Designing a minibinder for a bacterial response regulator

The starting design is an 84-residue minibinder aimed at a DNA-binding response regulator from Pseudomonadota, of which the sequence shown may be a single domain.

Target: MDVSATAPSDVTKVLIIDDDPIICAIATRILSEAGYDVICVANGEDAMDIAWYEAPDIVLLDCGLPGKPGMTLLNEFRASARFRAIPIVMMTSRRSQWSERIAREHGANAYIRKPFDARNLLIEVARVFSGL

Starting design: MSDLVRIPLPNGGVIIMSRELAKRLIKEAIEESDYSPEEIERIERLVEEITGDKAAARLYIRIGKRLGLSAEQLISALERIRRQ

In silico complex, binder last:
């Protein structure tokens, strides 16, 4: 029997919620090469259950999820006692000051455009994780 | 929790999705490959070993093309996934 049933992870875990497998593959390449552990979930309906099971440190959340809007999920994360303070980066294919303001008011920590520049993605993820 | 599948990515990581969504994405995938028929067949065999469904090869080929992978690079990545 192992000494620890739930060994602490030294690797920062990122959960990506996006139904586009190409976005998931691109973000995973960027983040994994920078040393992050990455899990993608493509179904908005299952995202909260997966977050509970995977225990991520950061969430990247697509605004335009089919079926369950990303803003609905953002609100669900913030209503959850376990995930209320989790860093959340919203992702969008269109950038809008109005949408960005609304997302921030609902508790998003950052807002980035897809497809993302690798450097910008890494800077934003590091920033929200550190709290700076 | 739904009936979920884990779809390993060519360069690490995994996508978790419902089996229904996976089937829908596979059905909607359009073959846009420069790969030879022999390369496609190799990819199909590897994908069947990994996922149990060779039709999922269309999804991996689409991802590989968008990541800029050659067929050899995609095949090598799938072989690494299979060994896990």
């Amino acid at each position: 029997m192992d000494v620890s049933a739930t060994a602490p992870s030294d690797v920062t875990k990122v959960l990506i919620i996006d139904d586009d497998p190409i976005i998931c593959a691109i973000a995973t390449r960027i983040l994994s090469e920078a040393g992050y552990d990455v899990i993608c979930v493509a179904n908005g309906e299952d995202a909260m259950d997966i977050a509970w099971y995977e225990a991520p440190d950061i969430v990247l959340l697509d605004c335009g999820l089919p079926g369950k809007p990303g803003m609905t999920l953002l609100n669900e994360f913030r209503a959850s006692a376990r995930f209320r303070a989790i860093p959340i980066v919203m992702m969008t294919s269109r950038r809008s000051q109005w949408s960005e303001r609304i997302a921030r008011e609902h508790g998003a920590n950052a807002y980035i455009r897809k497809p993302f520049d690798a450097r910008n993605l890494l800077i934003e993820v590091a920033r929200v994780f550190s709290g700076l | 929790m739904s009936d979920l599948v884990r779809i390993p990515l060519p360069n690490g990581g995994v996508i978790i999705m419902s089996r229904e969504l996976a089937k829908r994405l596979i059905k909607e995938a359009i073959e846009e490959s420069d790969y030879s028929p022999e390369e496609i067949e190799r990819i199909e065999r590897l994908v069947e070993e990994i996922t149990g469904d060779k039709a999922a090869a269309r999804l991996y080929i689409r991802i590989g093309k968008r990541l800029g992978l050659s067929a050899e690079q995609l095949i090598s990545a799938l072989e690494r996934i299979r060994r896990q």

The binder's second strand pairs with the edge of a target sheet, with Val14 and Ile16 making backbone hydrogen bonds to target Cys40 and Ala42. Its third helix lies against the target helix that runs from Pro21 to Arg29, and its N-terminal stretch reaches target Asp46, Asp49, Ile50 and Glu54.

All structures and binding effects here are predicted by computation, and none is measured. Each round mutates the best design so far, called the parent, and is compared with it. Mutations are always in the binder.

What does M17L do? The variant ranks worse. Met17, in the second strand, rests against target Ala42, and with leucine there the model cannot place the binder reliably. Both side chains are hydrophobic, so the trouble may be shape: methionine is slender and flexible, while leucine forks.

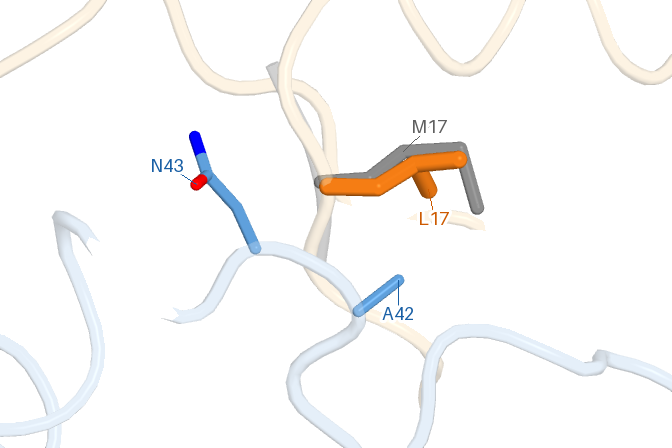
M17L beside target Ala42 and Asn43, with the old side chain in gray, the new one in orange and the target's residues in blue. Dashes in these pictures mark polar contacts in a single prediction; the text follows the consensus of the predictions, so the two can differ.

How does S2L fare? By the model, it is less likely to bind. Ser2, in the N-terminal loop, makes a hydrogen bond to target Asp46, and the variant has no dependable placement. Leucine lacks the hydroxyl and is probably a poor neighbor for an acidic patch.

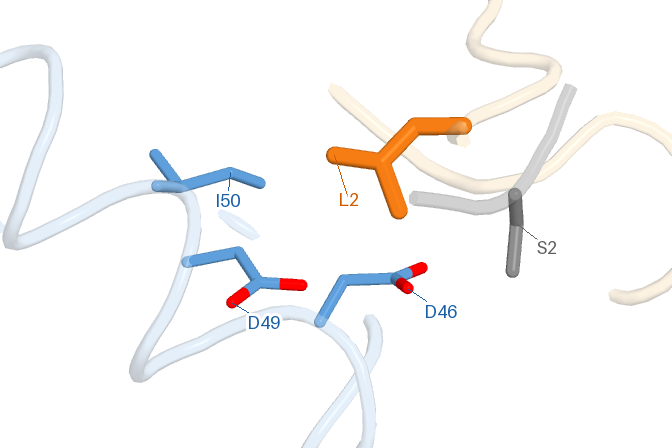
S2L near target Asp46, Asp49 and Ile50.

What about M17A, R66Q and L67P together? They rank worse, and the docking becomes uncertain. In the parent, Met17 touches target Ala42, while in the third helix Arg66 lies on target Ile22 and Leu67 on target Ala25, Ile26 and Arg29. Alanine gives up bulk and proline tends to disrupt helices, but the effects cannot be separated.

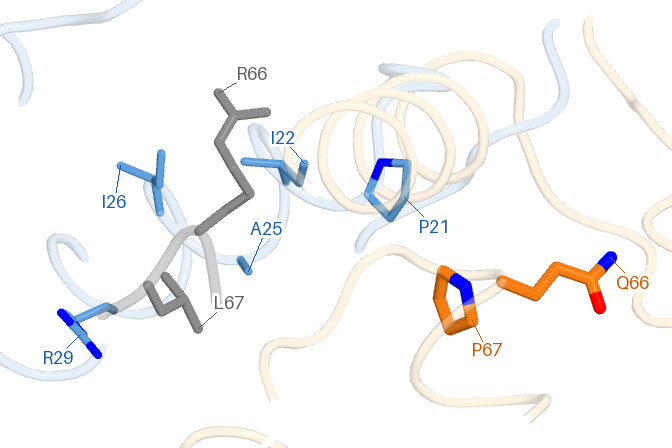
L67P and R66Q, with the variant laid onto the parent's pose, near target Ile22, Ala25, Ile26 and Arg29.

What comes of V14S, R62L, R66M and L67D? This set also ranks below the parent, with no clear binding mode. Val14 leans on target Ile39 from the paired strand, Arg62 grazes target Ile22, and Arg66 and Leu67 lie along the same target helix. Serine and aspartate put polar groups on largely hydrophobic surfaces, which could contribute.

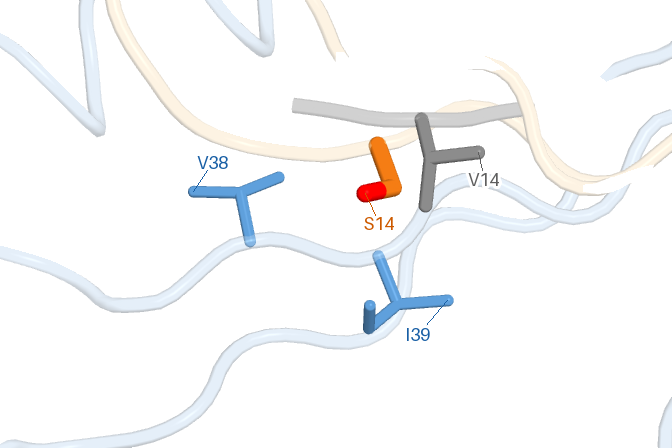
V14S beside target Val38 and Ile39.

How do N11Y, I15N and L69Q compare with the parent? The model finds the variant less likely to bind and settles on no position for it. Asn11 lies against target Arg29, Ile15 sits among target Pro21, Cys24 and Cys40, and Leu69 has no lasting contact. A polar amide in that hydrophobic pocket is a plausible cause, though it is not tested alone.

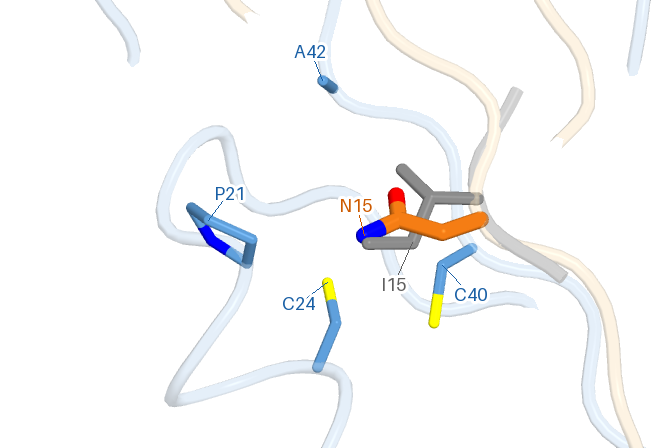
I15N among target Pro21, Cys24, Cys40 and Ala42.

What happens with N11F? It ranks far better and becomes the parent. This loop position touches target Arg29 both before and after, while binder Leu67 loses its contact with that arginine. The gain presumably lies in the quality of the contact, since an aromatic ring offers a broad face to arginine's long chain and flat, charged tip.

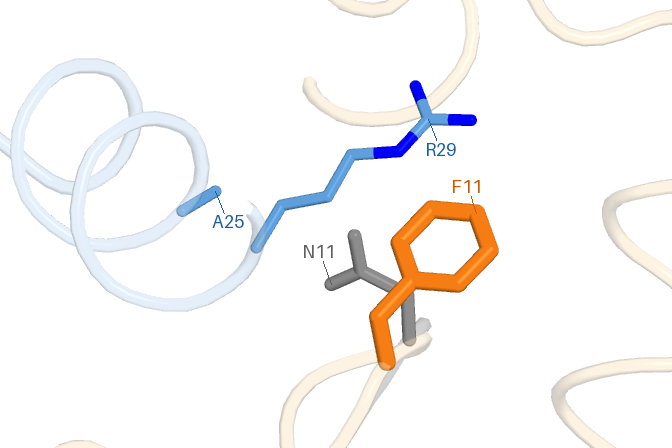
N11F near target Ala25 and Arg29.

What is the effect of L25Y? The ranking stays about the same, so the parent is kept. Leu25, in the first helix, touches target Pro21. Tyrosine retains that contact and reaches target Asp19, making a hydrogen bond to its backbone. The bond may only repay the cost of taking polar groups out of water.

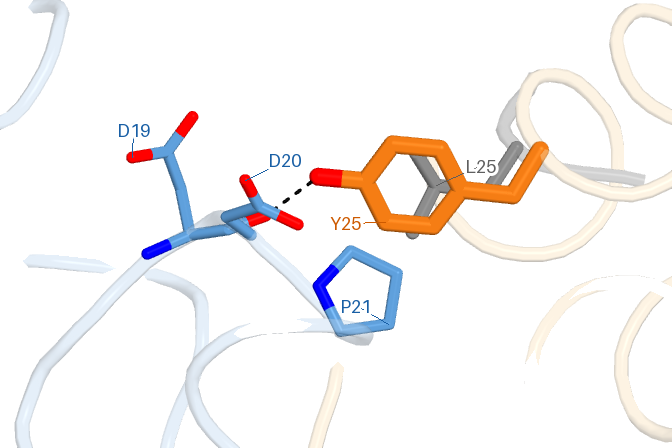
L25Y near target Asp19, Asp20 and Pro21.

Where do I15V, S18A and L59F leave the design? It ranks far worse and has no trustworthy fit to the target. Valine shortens the side chain that meets target Pro21, Cys24 and Cys40. Alanine removes the hydroxyl from Ser18, whose backbone bonds to target Asn43, and phenylalanine adds bulk where Leu59 touches target Pro21. Any of these could be responsible.

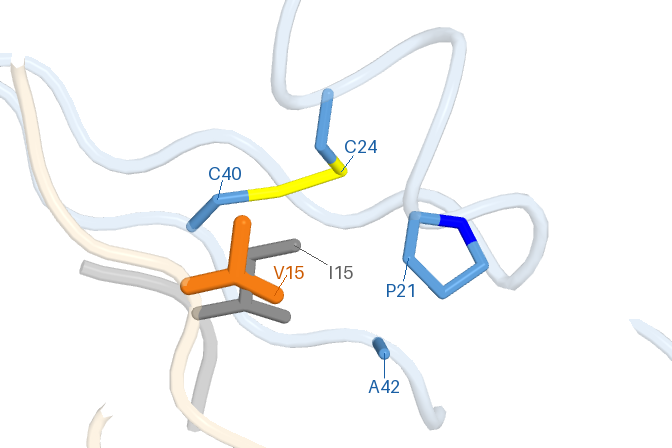
I15V among target Pro21, Cys24, Cys40 and Ala42.

And I15L on its own? By the model, this variant is more likely to bind, and it is carried forward. Leucine touches target Pro21, Cys24 and Cys40 just as isoleucine does, while binder Leu4 loosens from target Asp46. The contacts do not explain the gain. Leucine has the same volume but branches farther from the backbone, which may suit the pocket.

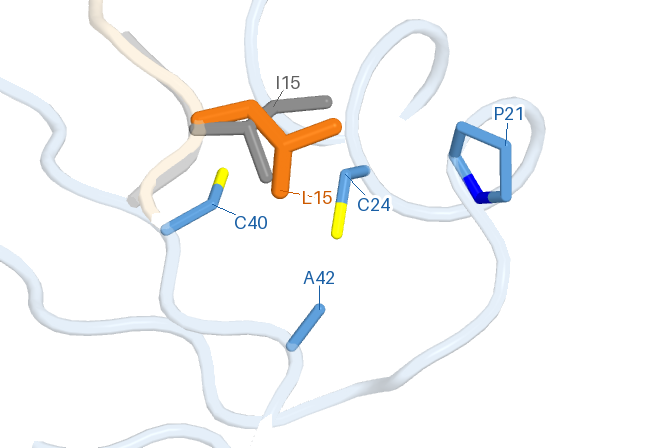
I15L among target Pro21, Cys24, Cys40 and Ala42.

What does L25Y do in this parent? Here it ranks worse and is dropped. Tyrosine again keeps leucine's contact with target Pro21 and bonds to the backbone of target Asp19, but binder Leu9 loses touch with target Ala25. Position 15 also meets target Pro21, so the leucine now there may alter how the ring is accommodated.

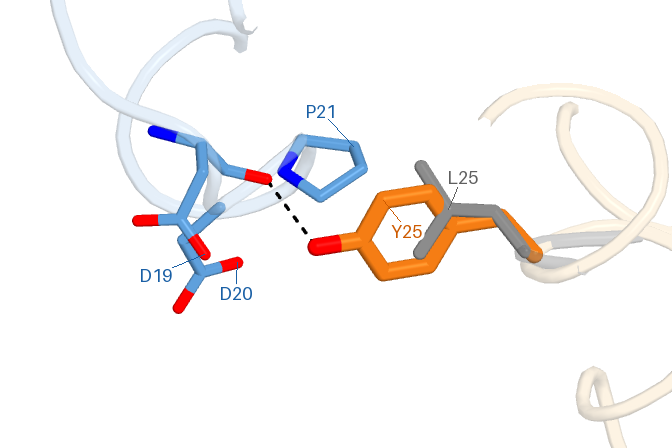
L25Y beside target Asp19, Asp20 and Pro21.

How does G13W turn out? The model rates it far less likely to bind and cannot dock it with any certainty. Gly13, in the second strand, only brushes target Thr28 and Val38. The light contact probably reflects glycine's lack of a side chain, and tryptophan may have no room there or may distort the strand.

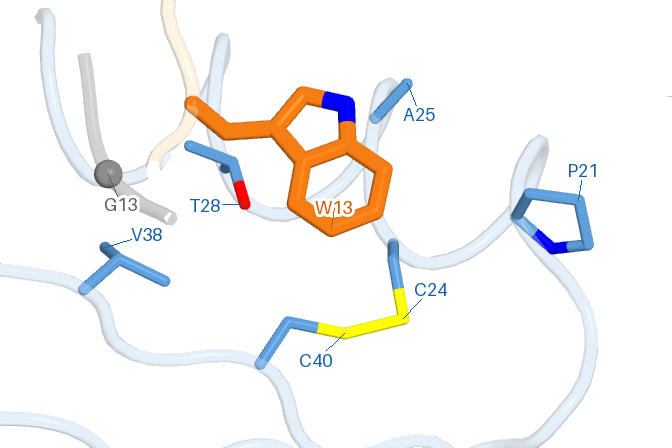
G13W near target Cys24, Thr28, Val38 and Cys40.

What follows from S2Q, L4V, F11L and R62A? The combination ranks far worse, with its placement unresolved. Ser2 bonds to target Asp46 and Phe11 lies on target Arg29, whereas Leu4 only skims target Asp46 and Ile50, and Arg62 target Ile22. Round 6 makes the lost ring a suspect, but the other mutations may share the blame.

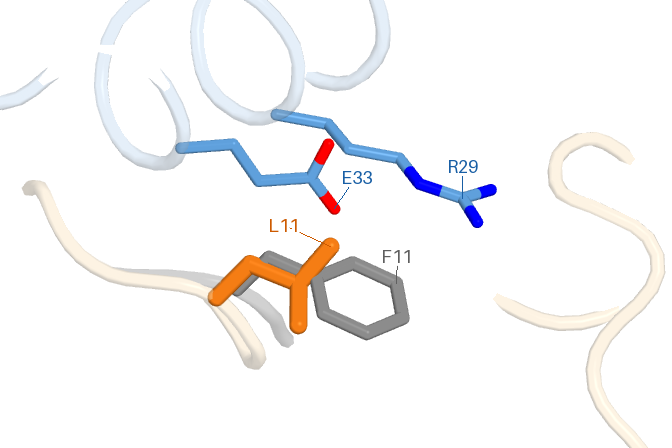
F11L near target Arg29 and Glu33.

What do M1N, L4R and T51V bring? They rank better, and all three enter the parent. Where Leu4 hardly reaches the target, Arg4 in the first strand forms salt bridges with target Asp46 and Asp49. Asn1 gives up methionine's contacts with target Asp49 and Ile50, and position 51 stays off the interface. Elsewhere, Leu9 gains target Cys24, Leu15 gains target Ala42, and Ser2 loses a hydrogen bond to target Asp46. Charge pairing is an appealing explanation, although L4R is not isolated.

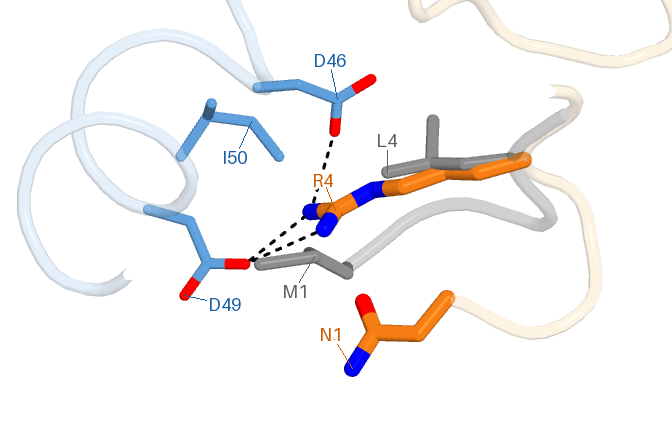
L4R and M1N near target Asp46, Asp49 and Ile50.

How does the design respond to R4A, R6A, L9V and L15A? It drops far down the ranking, and the model finds no convincing complex. Every side chain shrinks. The mutations remove the salt bridges of Arg4 and the slight contact of Arg6 with target Glu54, and they trim Leu9 and Leu15, which together cover target Pro21, Cys24, Ala25, Thr28, Cys40 and Ala42. Lost charge and lost hydrophobic bulk may both count.

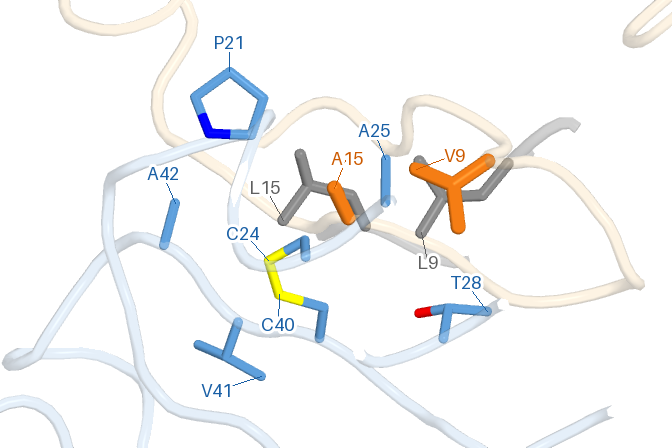
L15A and L9V near target Pro21, Cys24, Ala25, Thr28, Cys40 and Ala42.

What about F11M, L15Y, R66G and L67N? The variant ranks worse, although it still docks. Met11 keeps phenylalanine's contact with target Arg29 and adds target Ala25 and Thr28. Tyr15 keeps leucine's contacts, adds target Val41 and bonds to the backbone of target Asp18 and Asp19. Gly66 largely lets go of target Ile22, while Asn67 stays on target Ala25 and Ile26. The new contacts may be outweighed by the missing ring at 11, crowding at 15 or a helix weakened by glycine.

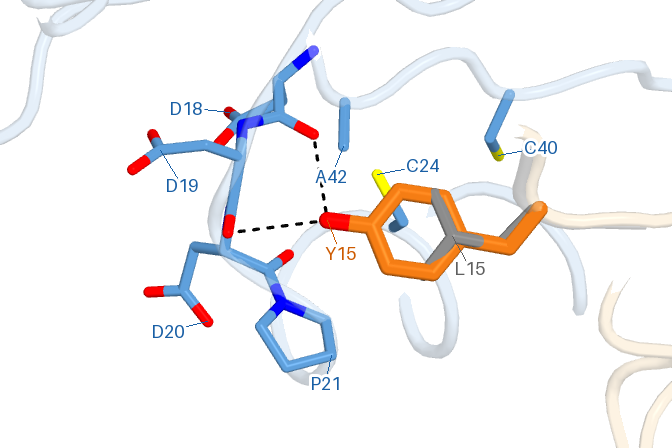
L15Y near target Asp18, Asp19, Pro21, Cys24, Cys40 and Ala42.

How does M17Y fare? It is far less likely to bind, by the model. Tyrosine keeps methionine's contact with target Ala42 and adds target Pro21. However, Leu9 leaves target Cys24, Leu15 leaves target Ala42, and Ser18 loses its backbone bond to target Asn43. Together with round 1, this suggests a tight space that takes a flexible chain more readily than a fork or a ring.

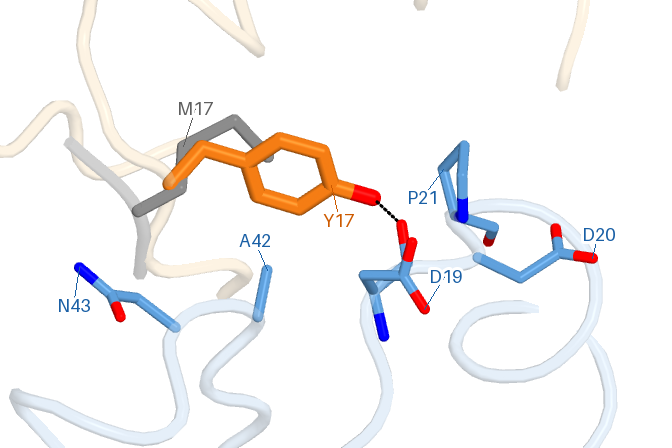
M17Y near target Pro21, Ala42 and Asn43.

What is the result of I7M, L21Q, L25Y and R66N? The set ranks better and is adopted whole. In the first helix, Gln21 keeps leucine's contact with target Ala42, bonds to its backbone and reaches target Asn43. Tyr25 stays on target Pro21, bonds to the backbone of target Asp19 and now touches target Ala42. Asn66 lies on target Ile22 as arginine does, and position 7 remains away from the target.

Elsewhere, Arg62 gains target Ile22 and Ile63 gains target Ala25, while Leu15 and Met17 leave target Ala42 and Leu9 leaves target Cys24. Since L25Y alone gives no benefit in earlier parents, the improvement may come from its companions or from the combination.

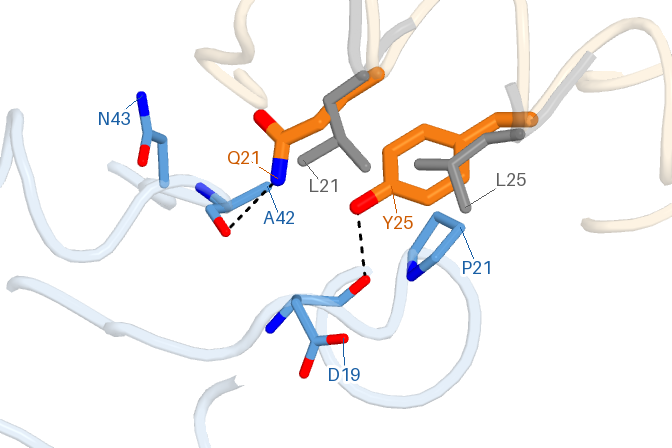
L21Q and L25Y near target Asp19, Pro21, Ala42 and Asn43.

What does L9K do? It ranks far worse, and the model no longer places the binder securely. Leu9, in the first strand, touches target Thr28 and in earlier parents also meets target Cys24 and Ala25. Lysine probably brings a charge into a sheltered, mostly hydrophobic spot with nothing to balance it.

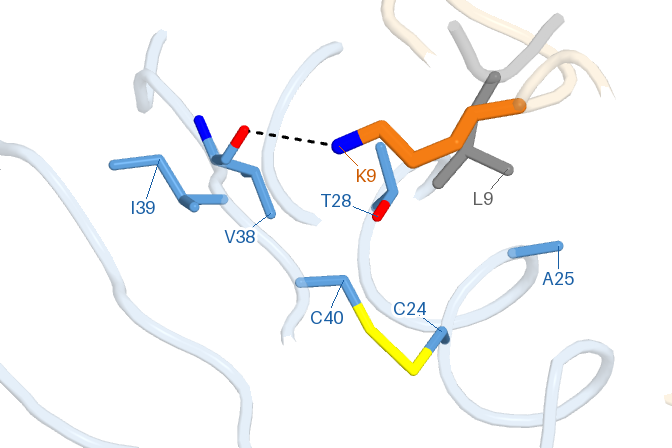
L9K near target Cys24, Ala25 and Thr28.

And what of F11Y? The ranking is essentially unchanged, and Phe11 stays. Tyrosine lies on target Arg29 as phenylalanine does, and a hydrogen bond appears between its backbone and target Ser32. The tie suggests that the ring matters more than the hydroxyl, and that N11Y is an unlikely cause of the decline in round 5.

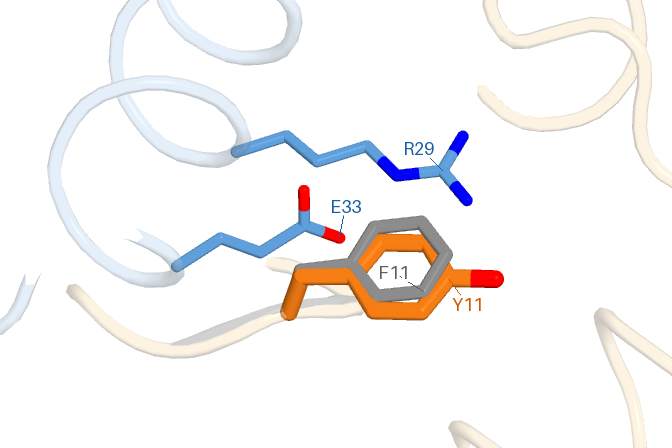
F11Y near target Arg29 and Glu33.

The best design overall comes from round 17. It carries M1N, L4R, I7M, N11F, I15L, L21Q, L25Y, T51V and R66N, ranks far better than the start, and has a confidently predicted interface.

Final design: NSDRVRMPLPFGGVLIMSREQAKRYIKEAIEESDYSPEEIERIERLVEEIVGDKAAARLYIRIGKNLGLSAEQLISALERIRRQ

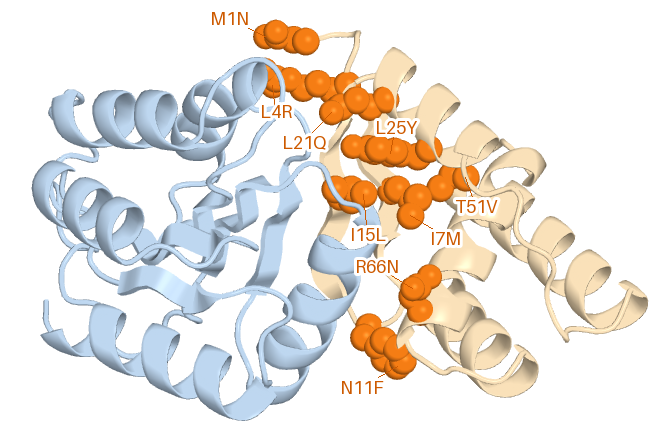
The final complex, with the target in pale blue, the binder in pale orange and the side chains that differ from the start as orange spheres.

What does this target want from a binder? The predictions favor a strand paired with target Cys40 and Ala42, with hydrophobic Val14 and Ile16 over target Ile39 and Ile50. The clearest single gains are an aromatic ring at position 11 against target Arg29, where phenylalanine and tyrosine do about equally well, and leucine at 15 among target Pro21, Cys24 and Cys40. Leucine at 9, glycine at 13 and methionine at 17 each outrank the replacements tried.

Other features have support only from combined mutations or from the modelled structure. Arg4 and Arg6 meet the acidic patch of target Asp46, Asp49 and Glu54, and Gln21 and Tyr25 bond to the target backbone at Ala42 and Asp19. In the third helix, Leu59, Ile63 and Leu67 cover target Pro21, Ala25 and Ile26, while Arg62 and Asn66 flank target Ile22.

The predictions argue against lysine at 9, tryptophan at 13, leucine or tyrosine at 17 and leucine at 2. Less directly, they discourage shrinking position 15 or making it polar, and putting proline, glycine or aspartate into the end of the third helix. An extra hydrogen bond does not by itself earn a better ranking, so each mutation needs judging in the parent that will carry it.